Substitutions in a nanobody against Tepidibacillus peroxiredoxin

The target is a peroxiredoxin from Tepidibacillus.

Target sequence: MANQVMRSTVTLKDGLKVEAESRGFKVIVDEPQQMGGSNLGMTPVELLLSALGSCLTITITMFSKAFHIDIKDLKVDVEGDFDPMGAMGNDPNARSGFTEIRVNIHISSDAPESRIHRLIEMAEQKCPVSDTLRHGVGINAKFELNTEIVSA

Starting nanobody, numbered sequentially along the chain: QVQLVESGGGLVQTGDSLRLSCAASGRTDSIFIMGWFRQAPGKERELVAAITVKGGETYYADFAKGRFTISRDNAKNMLYLRMSSLKPEDTAVYYCAAFAMIRKGGRRRPELYWGQGTQVTVSS

In silico complex, binder last:
């Protein structure tokens, strides 16, 4: 069976604001004003952390149902170390991305702690976003140059 | 439009200190980041330090940390770079730079403005 292709289209709007769209769902992504944005949405790196947190939350929920574990409350906090100016330098040794990401999972359940721990370990391994970040992935870029791109 | 004029470059000796200045004029209300870049002969232009206009957050290239200090006088639209413990490898043309959000054709776009540069030469 061939891999499914997941798609997202991102369009530049006014200033640094962009609109990301997938399957008709739209998200505004922006930058804070000190970075030249209009502060109208999460930044790209915050969206990355949110994608990880969302994936873990959903995966934990799905695996809990498969194991008949009742989750009463679930919250996932995600943070990372990031230099917002890292992309501006010419230093090839300076990293522009996260150097560490930390996840704190808050879960309420009557299930034994050891069973919860196994659920969380399984979810971390099966979460597609976590797997992609832990192993890295090739990024192949190409471009098409036009004289002008006009968006509605 | 933004104009940037650097001053304060010159010939100094290893271990000396030097302060560069940059006067910004024109659409200075549109500037959101200012910085210093440098270009040594045969090398690409590289970031030295940057500062945000709002909040005054500073960022330094590794070679500048602990030796150089970027600062800004918001009221005067002046950008400074204090360089200490200068080394021969700091020899370069130093450029003031400003990122500004400029409206062109109904849309705001970031634009990068450069000064003409000031030569810093550090002798052994």
């Amino acid at each position: 069976m061939a891999n499914q292709v997941m798609r997202s289209t991102v369009t530049l709007k006014d200033g640094l604001k962009v609109e990301a769209e997938s399957r008709g769902f739209k998200v505004i992504v922006d930058e804070p004003q000190q970075m030249g944005g209009s502060n109208l949405g999460m930044t790209p790196v915050e969206l990355l952390l949110s994608a990880l947190g969302s994936c873990l939350t959903i995966t934990i929920t799905m695996f809990s149902k498969a194991f008949h574990i009742d989750i009463k409350d679930l919250k996932v906090d995600v943070e990372g170390d990031f230099d917002p100016m890292g992309a501006m330098g010419n230093d090839p040794n300076a990293r522009s991305g996260f150097t560490e990401i930390r996840v704190n999972i808050h879960i309420s359940s009557d299930a034994p702690e050891s069973r919860i721990h196994r659920l969380i370990e399984m979810a971390e391994q099966k979460c597609p976003v976590s797997d992609t970040l832990r192993h890295g992935v090739g990024i192949n870029a190409k471009f098409e140059l036009n004289t002008e791109i006009v968006s509605a | 439009q933004v104009q940037l004029v650097e001053s304060g470059g010159g010939l100094v000796q290893t271990g000396d200190s030097l302060r560069l200045s940059c006067a910004a004029s024109g659409r200075t209300d549109s500037i959101f980041i200012m910085g210093w870049f440098r270009q040594a002969p045969g090398k690409e232009r590289e970031l030295v330090a940057a500062i945000t206009v709002k909040g005054g957050e500073t960022y330094y290239a590794d070679f500048a940390k602990g030796r150089f200090t970027i600062s800004r006088d918001n009221a005067k639209n002046m950008l400074y770079l204090r360089m200490s413990s200068l080394k021969p490898e700091d020899t370069a043309v130093y450029y003031c730079a400003a990122f500004a959000m400029i409206r062109k054709g109904g849309r705001r776009r970031p634009e990068l403005y450069w000064g003409q540069g000031t030569q810093v030469t550090v002798s052994s």

Nothing here is measured, as all structures and effects on binding are a model's predictions.

1. Does changing the binder's phenylalanine 32 to tyrosine, in CDR1, help, hurt or make no difference? Prediction: It helps. Both rings rest against target Met35 and Gly36, so the contacts do not explain the gain, though the added hydroxyl may suit a partly exposed site. This design becomes the incumbent, the best so far and the base for the next substitution.

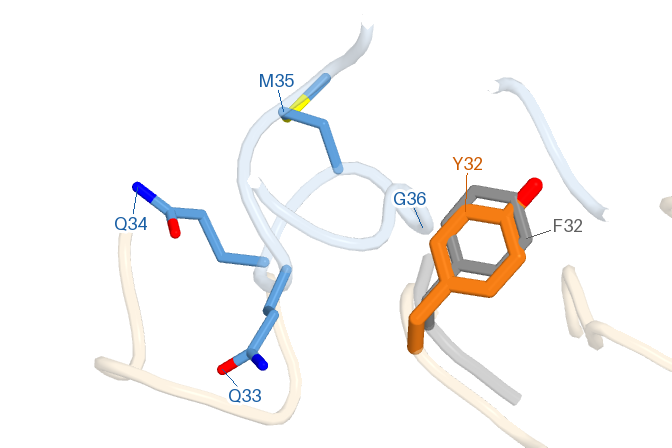
Phenylalanine 32 to tyrosine beside target Met35 and Gly36, with the old side chain gray, the new one orange and target residues blue. Each close-up shows one of several predicted models, with close polar atoms joined by dashes; some don't hold up in repeat predictions, and the text doesn't count them.

2. What impact does proline 110 to phenylalanine, in the binder's CDR3, have on binding strength? Prediction: Binding strength decreases. Proline grazes target Leu16, whereas phenylalanine finds no lasting partner. Binder Lys54 and Arg109 also stop packing against target Gln34 and Leu12, respectively, and binder Leu47 loses its backbone hydrogen bond to target Asn90. Proline's rigidity may help shape the loop. The incumbent stays.

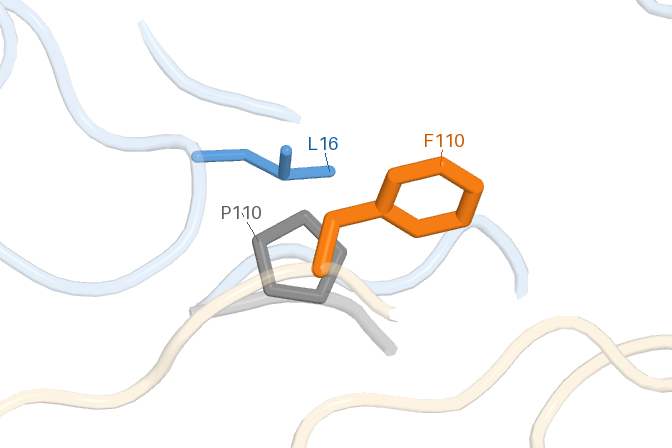
Proline 110 to phenylalanine, with target Leu16.

3. How does arginine 109 to lysine, in the binder's CDR3, affect affinity? Prediction: There is no discernible effect. Arginine lies against target Leu12 and hydrogen-bonds to the backbone of Lys13. Lysine keeps the charge but neither contact, and binder Leu47 loses its bond to target Asn90, so these interactions appear dispensable. The incumbent retains Arg109.

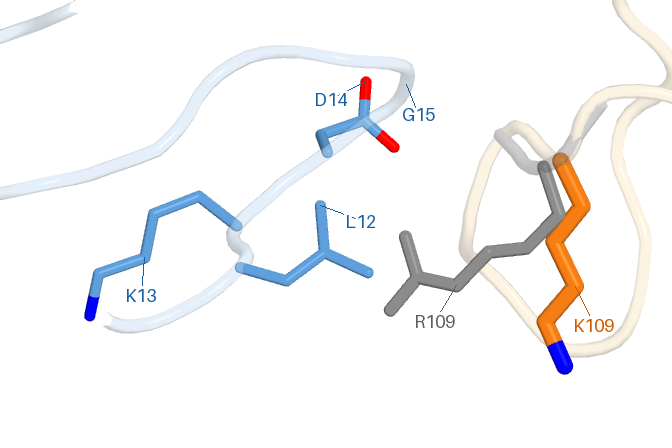
Arginine 109 to lysine, with target Leu12 through Gly15.

4. Is arginine 108 to isoleucine, in the binder's CDR3, bad news for binding? Prediction: Yes, very bad news. Arginine forms a salt bridge with target Asp14, hydrogen-bonds to Ser38, and holds Asp14 and Gly15 through packing and backbone hydrogen bonds. With isoleucine, the binder cannot be placed reliably. A short, branched hydrocarbon offers neither charge nor side-chain hydrogen bonds, which probably explains the loss. Arg108 stays.

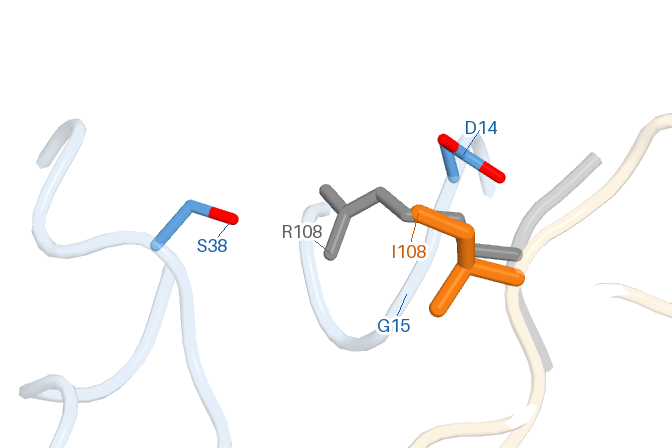
Arginine 108 to isoleucine, with target Asp14, Gly15 and Ser38.

5. Suppose the binder carries tyrosine 59 to isoleucine, in CDR2: does it become a poorer binder? Prediction: No, it is about as good as before. Tyrosine touches target Pro84 and Met85, while isoleucine reaches only Met85. Hydrophobic contact with that methionine may be all this position needs. The incumbent keeps Tyr59.

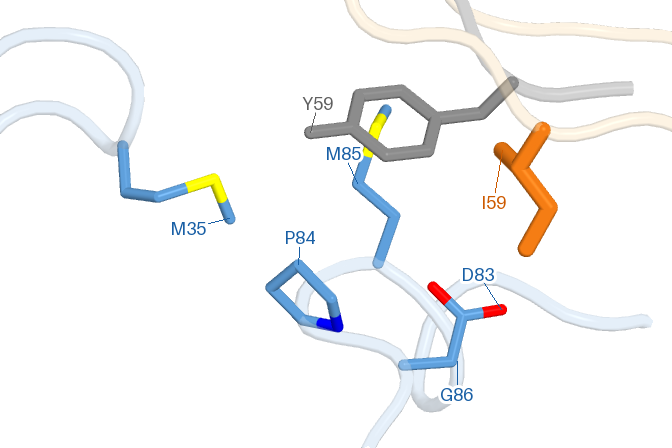
Tyrosine 59 to isoleucine, with target Met35 and Asp83 through Gly86.

6. Is threonine 52 to asparagine, in the binder's CDR2, helpful, harmful or neutral? Prediction: Harmful. Threonine sits against target Gln34, and asparagine instead hydrogen-bonds to its backbone. Meanwhile, binder Lys54 loses its hold on target Gln33 and Gln34, and binder Leu47 its bond to target Asn90. The new hydrogen bond seems not to repay the disturbance around it. The incumbent stands.

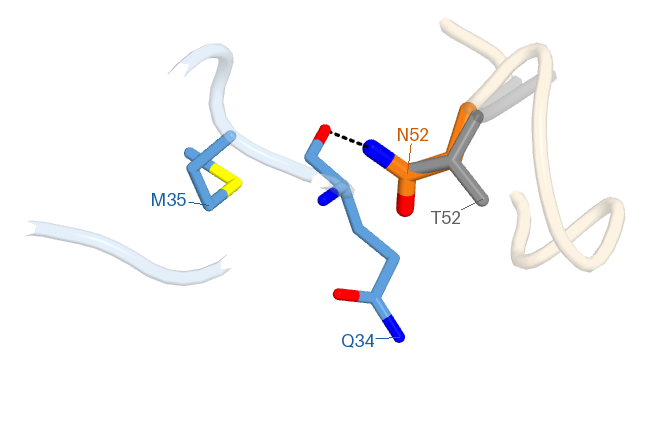
Threonine 52 to asparagine, with target Gln34 and Met35.

7. What does tyrosine 32 to leucine, in the binder's CDR1, do to binding strength? Prediction: Binding strength falls sharply. Tyrosine covers target Met35 and Gly36, whereas the leucine design has no trustworthy bound arrangement. Glycine leaves the backbone accessible, and a flat ring probably fits over it better than a branched side chain. Tyr32 stays.

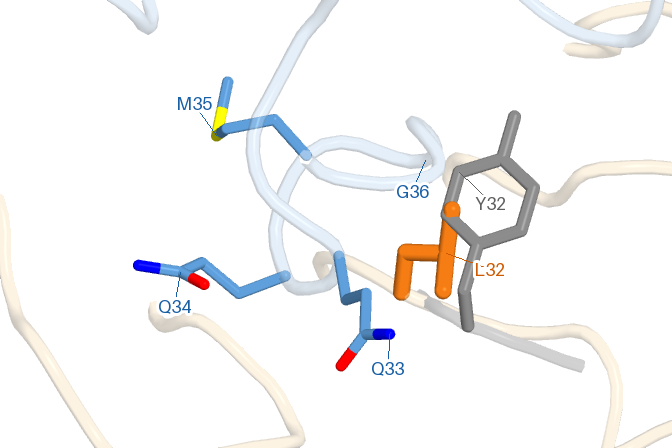
Tyrosine 32 to leucine, with target Gln33 through Gly36.

8. How is affinity affected by isoleucine 33 to asparagine in the binder's CDR1, together with glutamate 57 to asparagine in CDR2? Prediction: Affinity decreases greatly. In the incumbent, Ile33 leans on target Met35 and Glu57 just brushes target Gln34. The new design's placement is too uncertain to assign contacts. Losing a hydrophobic partner for methionine is a plausible cause, but neither substitution is tested alone. Both are dropped.

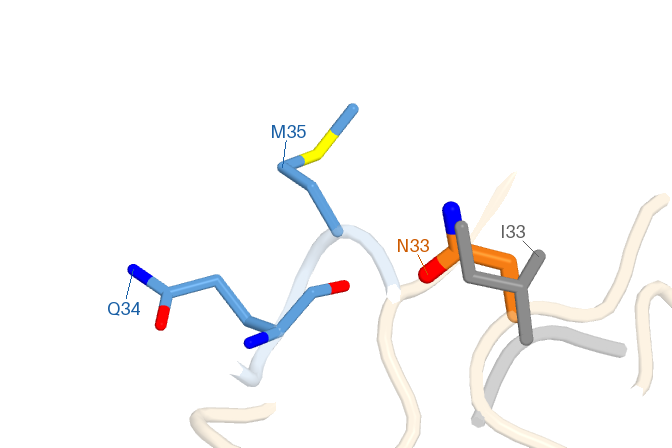
Isoleucine 33 to asparagine, with target Gln34 and Met35.

9. Is it bad news to combine tyrosine 32 to tryptophan, in the binder's CDR1, with arginine 109 to asparagine, in CDR3? Prediction: Yes, binding is far worse. Tyr32 meets target Met35 and Gly36, and Arg109 meets target Leu12 and Lys13, but with both replaced no convincing complex emerges. Tryptophan may be too bulky, or asparagine may lack the charge or reach that lysine preserves in design 3. The effects cannot be separated, and the incumbent stays.

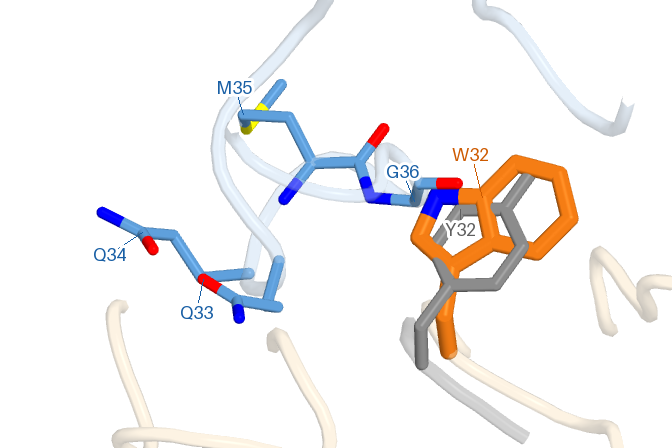
Tyrosine 32 to tryptophan, with target Gln33 through Gly36.

10. Suppose the binder has lysine 54 to leucine in CDR2 and arginine 107 to tyrosine in CDR3: is it a poorer binder? Prediction: No, a better one. Leucine trades lysine's hydrogen bond to target Gln33 for packing and still touches Gln34. Where arginine only skims target Leu12 and Asp14, tyrosine settles against Lys13 and Asp14. Closer packing at either site may explain the gain, which comes although binder Leu47 loses its bond to target Asn90. Both substitutions enter the incumbent.

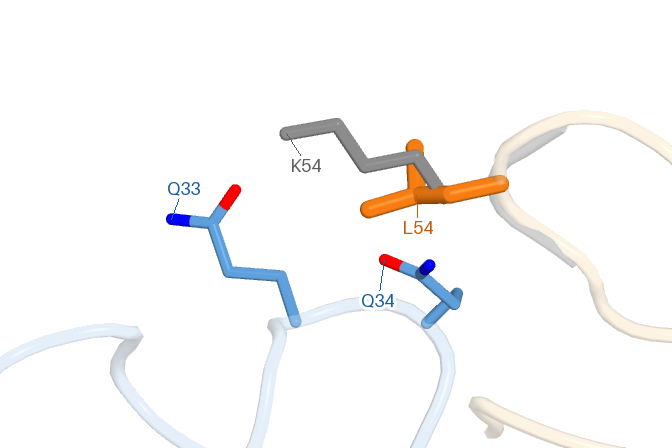
Lysine 54 to leucine, with target Gln33 and Gln34.

11. Does threonine 52 to valine, in the binder's CDR2, help, hurt or leave binding unchanged? Prediction: It hurts. Valine is similar in shape and still contacts target Gln34, but binder Leu54 slips off target Gln33. Taken with design 6, this suggests that the position needs both threonine's compactness and its hydroxyl. Thr52 stays.

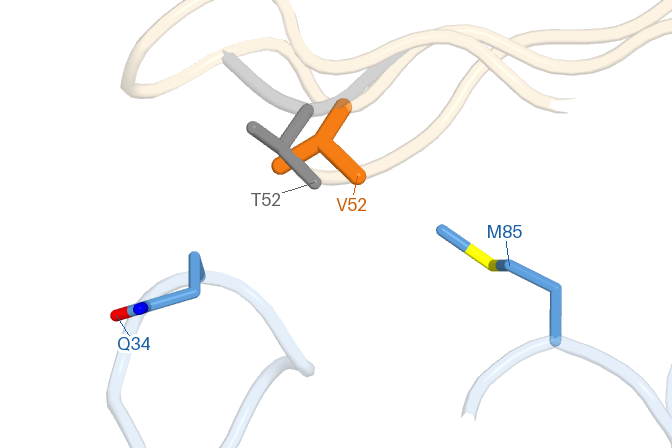
Threonine 52 to valine, with target Gln34 and Met85.

12. What is the impact on binding strength of tyrosine 32 to asparagine in the binder's CDR1, plus glutamate 57 to serine in CDR2? Prediction: Binding strength drops steeply. Asparagine keeps target Gly36 but loses Met35, and serine gives up glutamate's faint contact with target Gln34. Binder Phe99 and Pro110 also part from target Met88 and Leu16, respectively. Blaming the missing ring would fit design 7, though serine may contribute. Neither substitution is kept.

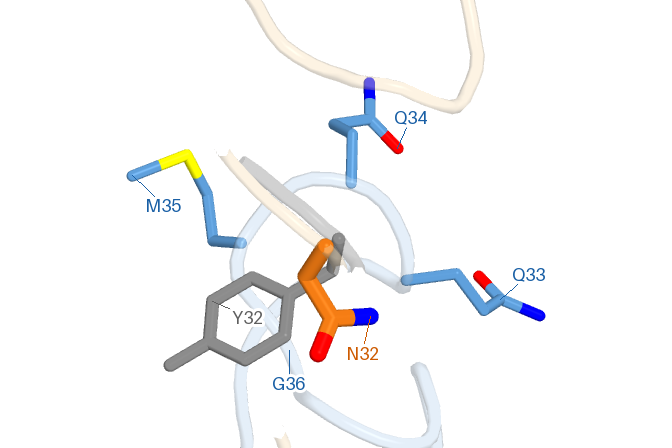
Tyrosine 32 to asparagine, with target Gln33 through Gly36.

13. What effect do phenylalanine 99 to valine and arginine 108 to glycine, both in the binder's CDR3, have on affinity? Prediction: Affinity is much lower. Phe99 normally presses against target Met88, while Arg108 engages target Asp14, Gly15 and Ser38. Without them, the model finds no dependable binding position. Design 4 suggests that losing arginine could suffice, so valine's share is unknown. The incumbent is unchanged.

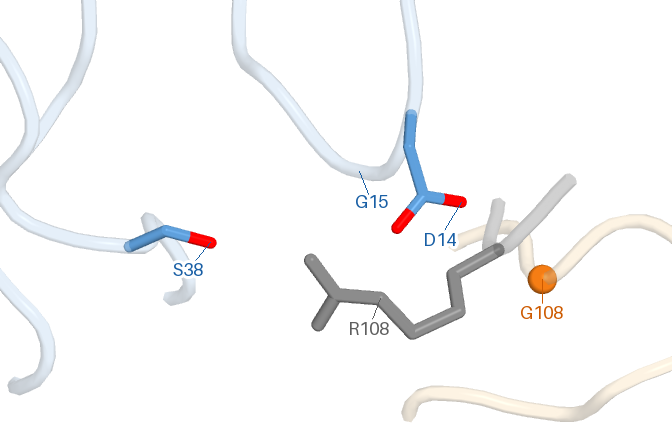
Arginine 108 to glycine, overlaid on the incumbent's pose, with target Asp14, Gly15 and Ser38.

14. Is glutamate 57 to leucine, in the binder's CDR2, bad news for binding? Prediction: No, it is good news. Glutamate hardly reaches target Gln34, whereas leucine nestles against Gln34, Pro84 and Met85, a largely nonpolar patch that probably prefers a hydrocarbon to a charge. Binder Leu47 and Thr52 gain hydrogen bonds to target Asn90 and Gln34, respectively, and binder Ala50 meets target Met88. In exchange, binder Ile33 leaves target Met35, Tyr59 leaves target Pro84, and Arg45 loses a backbone hydrogen bond to target Asn90. This design becomes the incumbent.

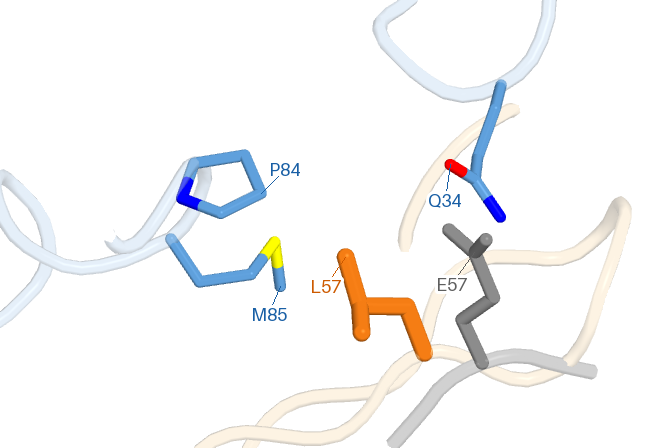
Glutamate 57 to leucine, with target Gln34, Pro84 and Met85.

15. Suppose leucine 57 to proline is present in the binder's CDR2: is the result a poorer binder? Prediction: Yes, a poorer one. Proline retains target Pro84 and Met85 but misses Gln34, which also loses its hydrogen bonds with binder Thr52 and Leu54. Binder Ile33 regains target Met35, apparently without making up the difference. Proline's shorter reach or constrained backbone may be responsible. Leu57 stays.

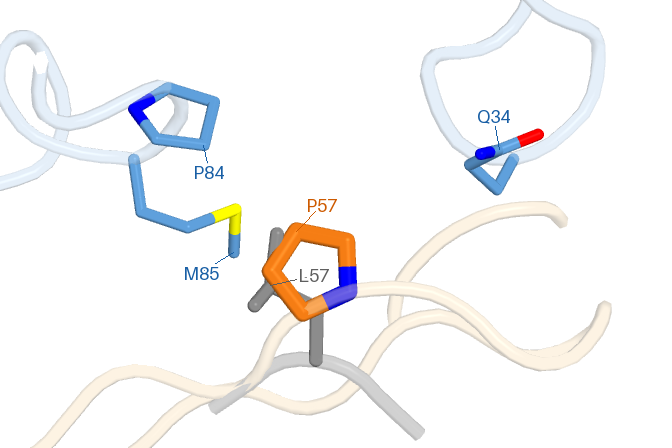
Leucine 57 to proline, with target Gln34, Pro84 and Met85.

The best overall is design 14, carrying phenylalanine 32 to tyrosine, lysine 54 to leucine, glutamate 57 to leucine and arginine 107 to tyrosine. It is predicted to bind far better than the starting nanobody, with moderate confidence in its modelled interface.

Final sequence: QVQLVESGGGLVQTGDSLRLSCAASGRTDSIYIMGWFRQAPGKERELVAAITVLGGLTYYADFAKGRFTISRDNAKNMLYLRMSSLKPEDTAVYYCAAFAMIRKGGYRRPELYWGQGTQVTVSS

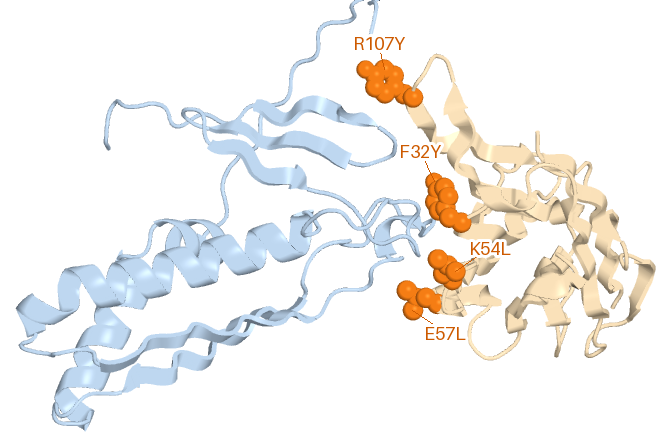
The final complex, with the target pale blue, the binder pale orange and side chains that differ from the start as orange spheres.

What does this target want from a binder? The predictions favor arginine at binder position 108, facing target Asp14, Gly15 and Ser38, and a single aromatic ring at 32, preferably tyrosine, over target Met35 and Gly36. In CDR2, they favor threonine at 52 beside target Gln34, and leucine at 57 spanning target Gln34, Pro84 and Met85. Binder Leu54 and Tyr107 are supported only as a pair. Hydrophobic Ile33 and Phe99, which end up against target Met85 and Met88, seem worth keeping, although neither is changed alone.

Binder position 59 tolerates isoleucine, and 109 tolerates lysine. The predictions argue against removing Arg108 or the ring at 32, and against asparagine or valine at 52, proline at 57 and phenylalanine at 110.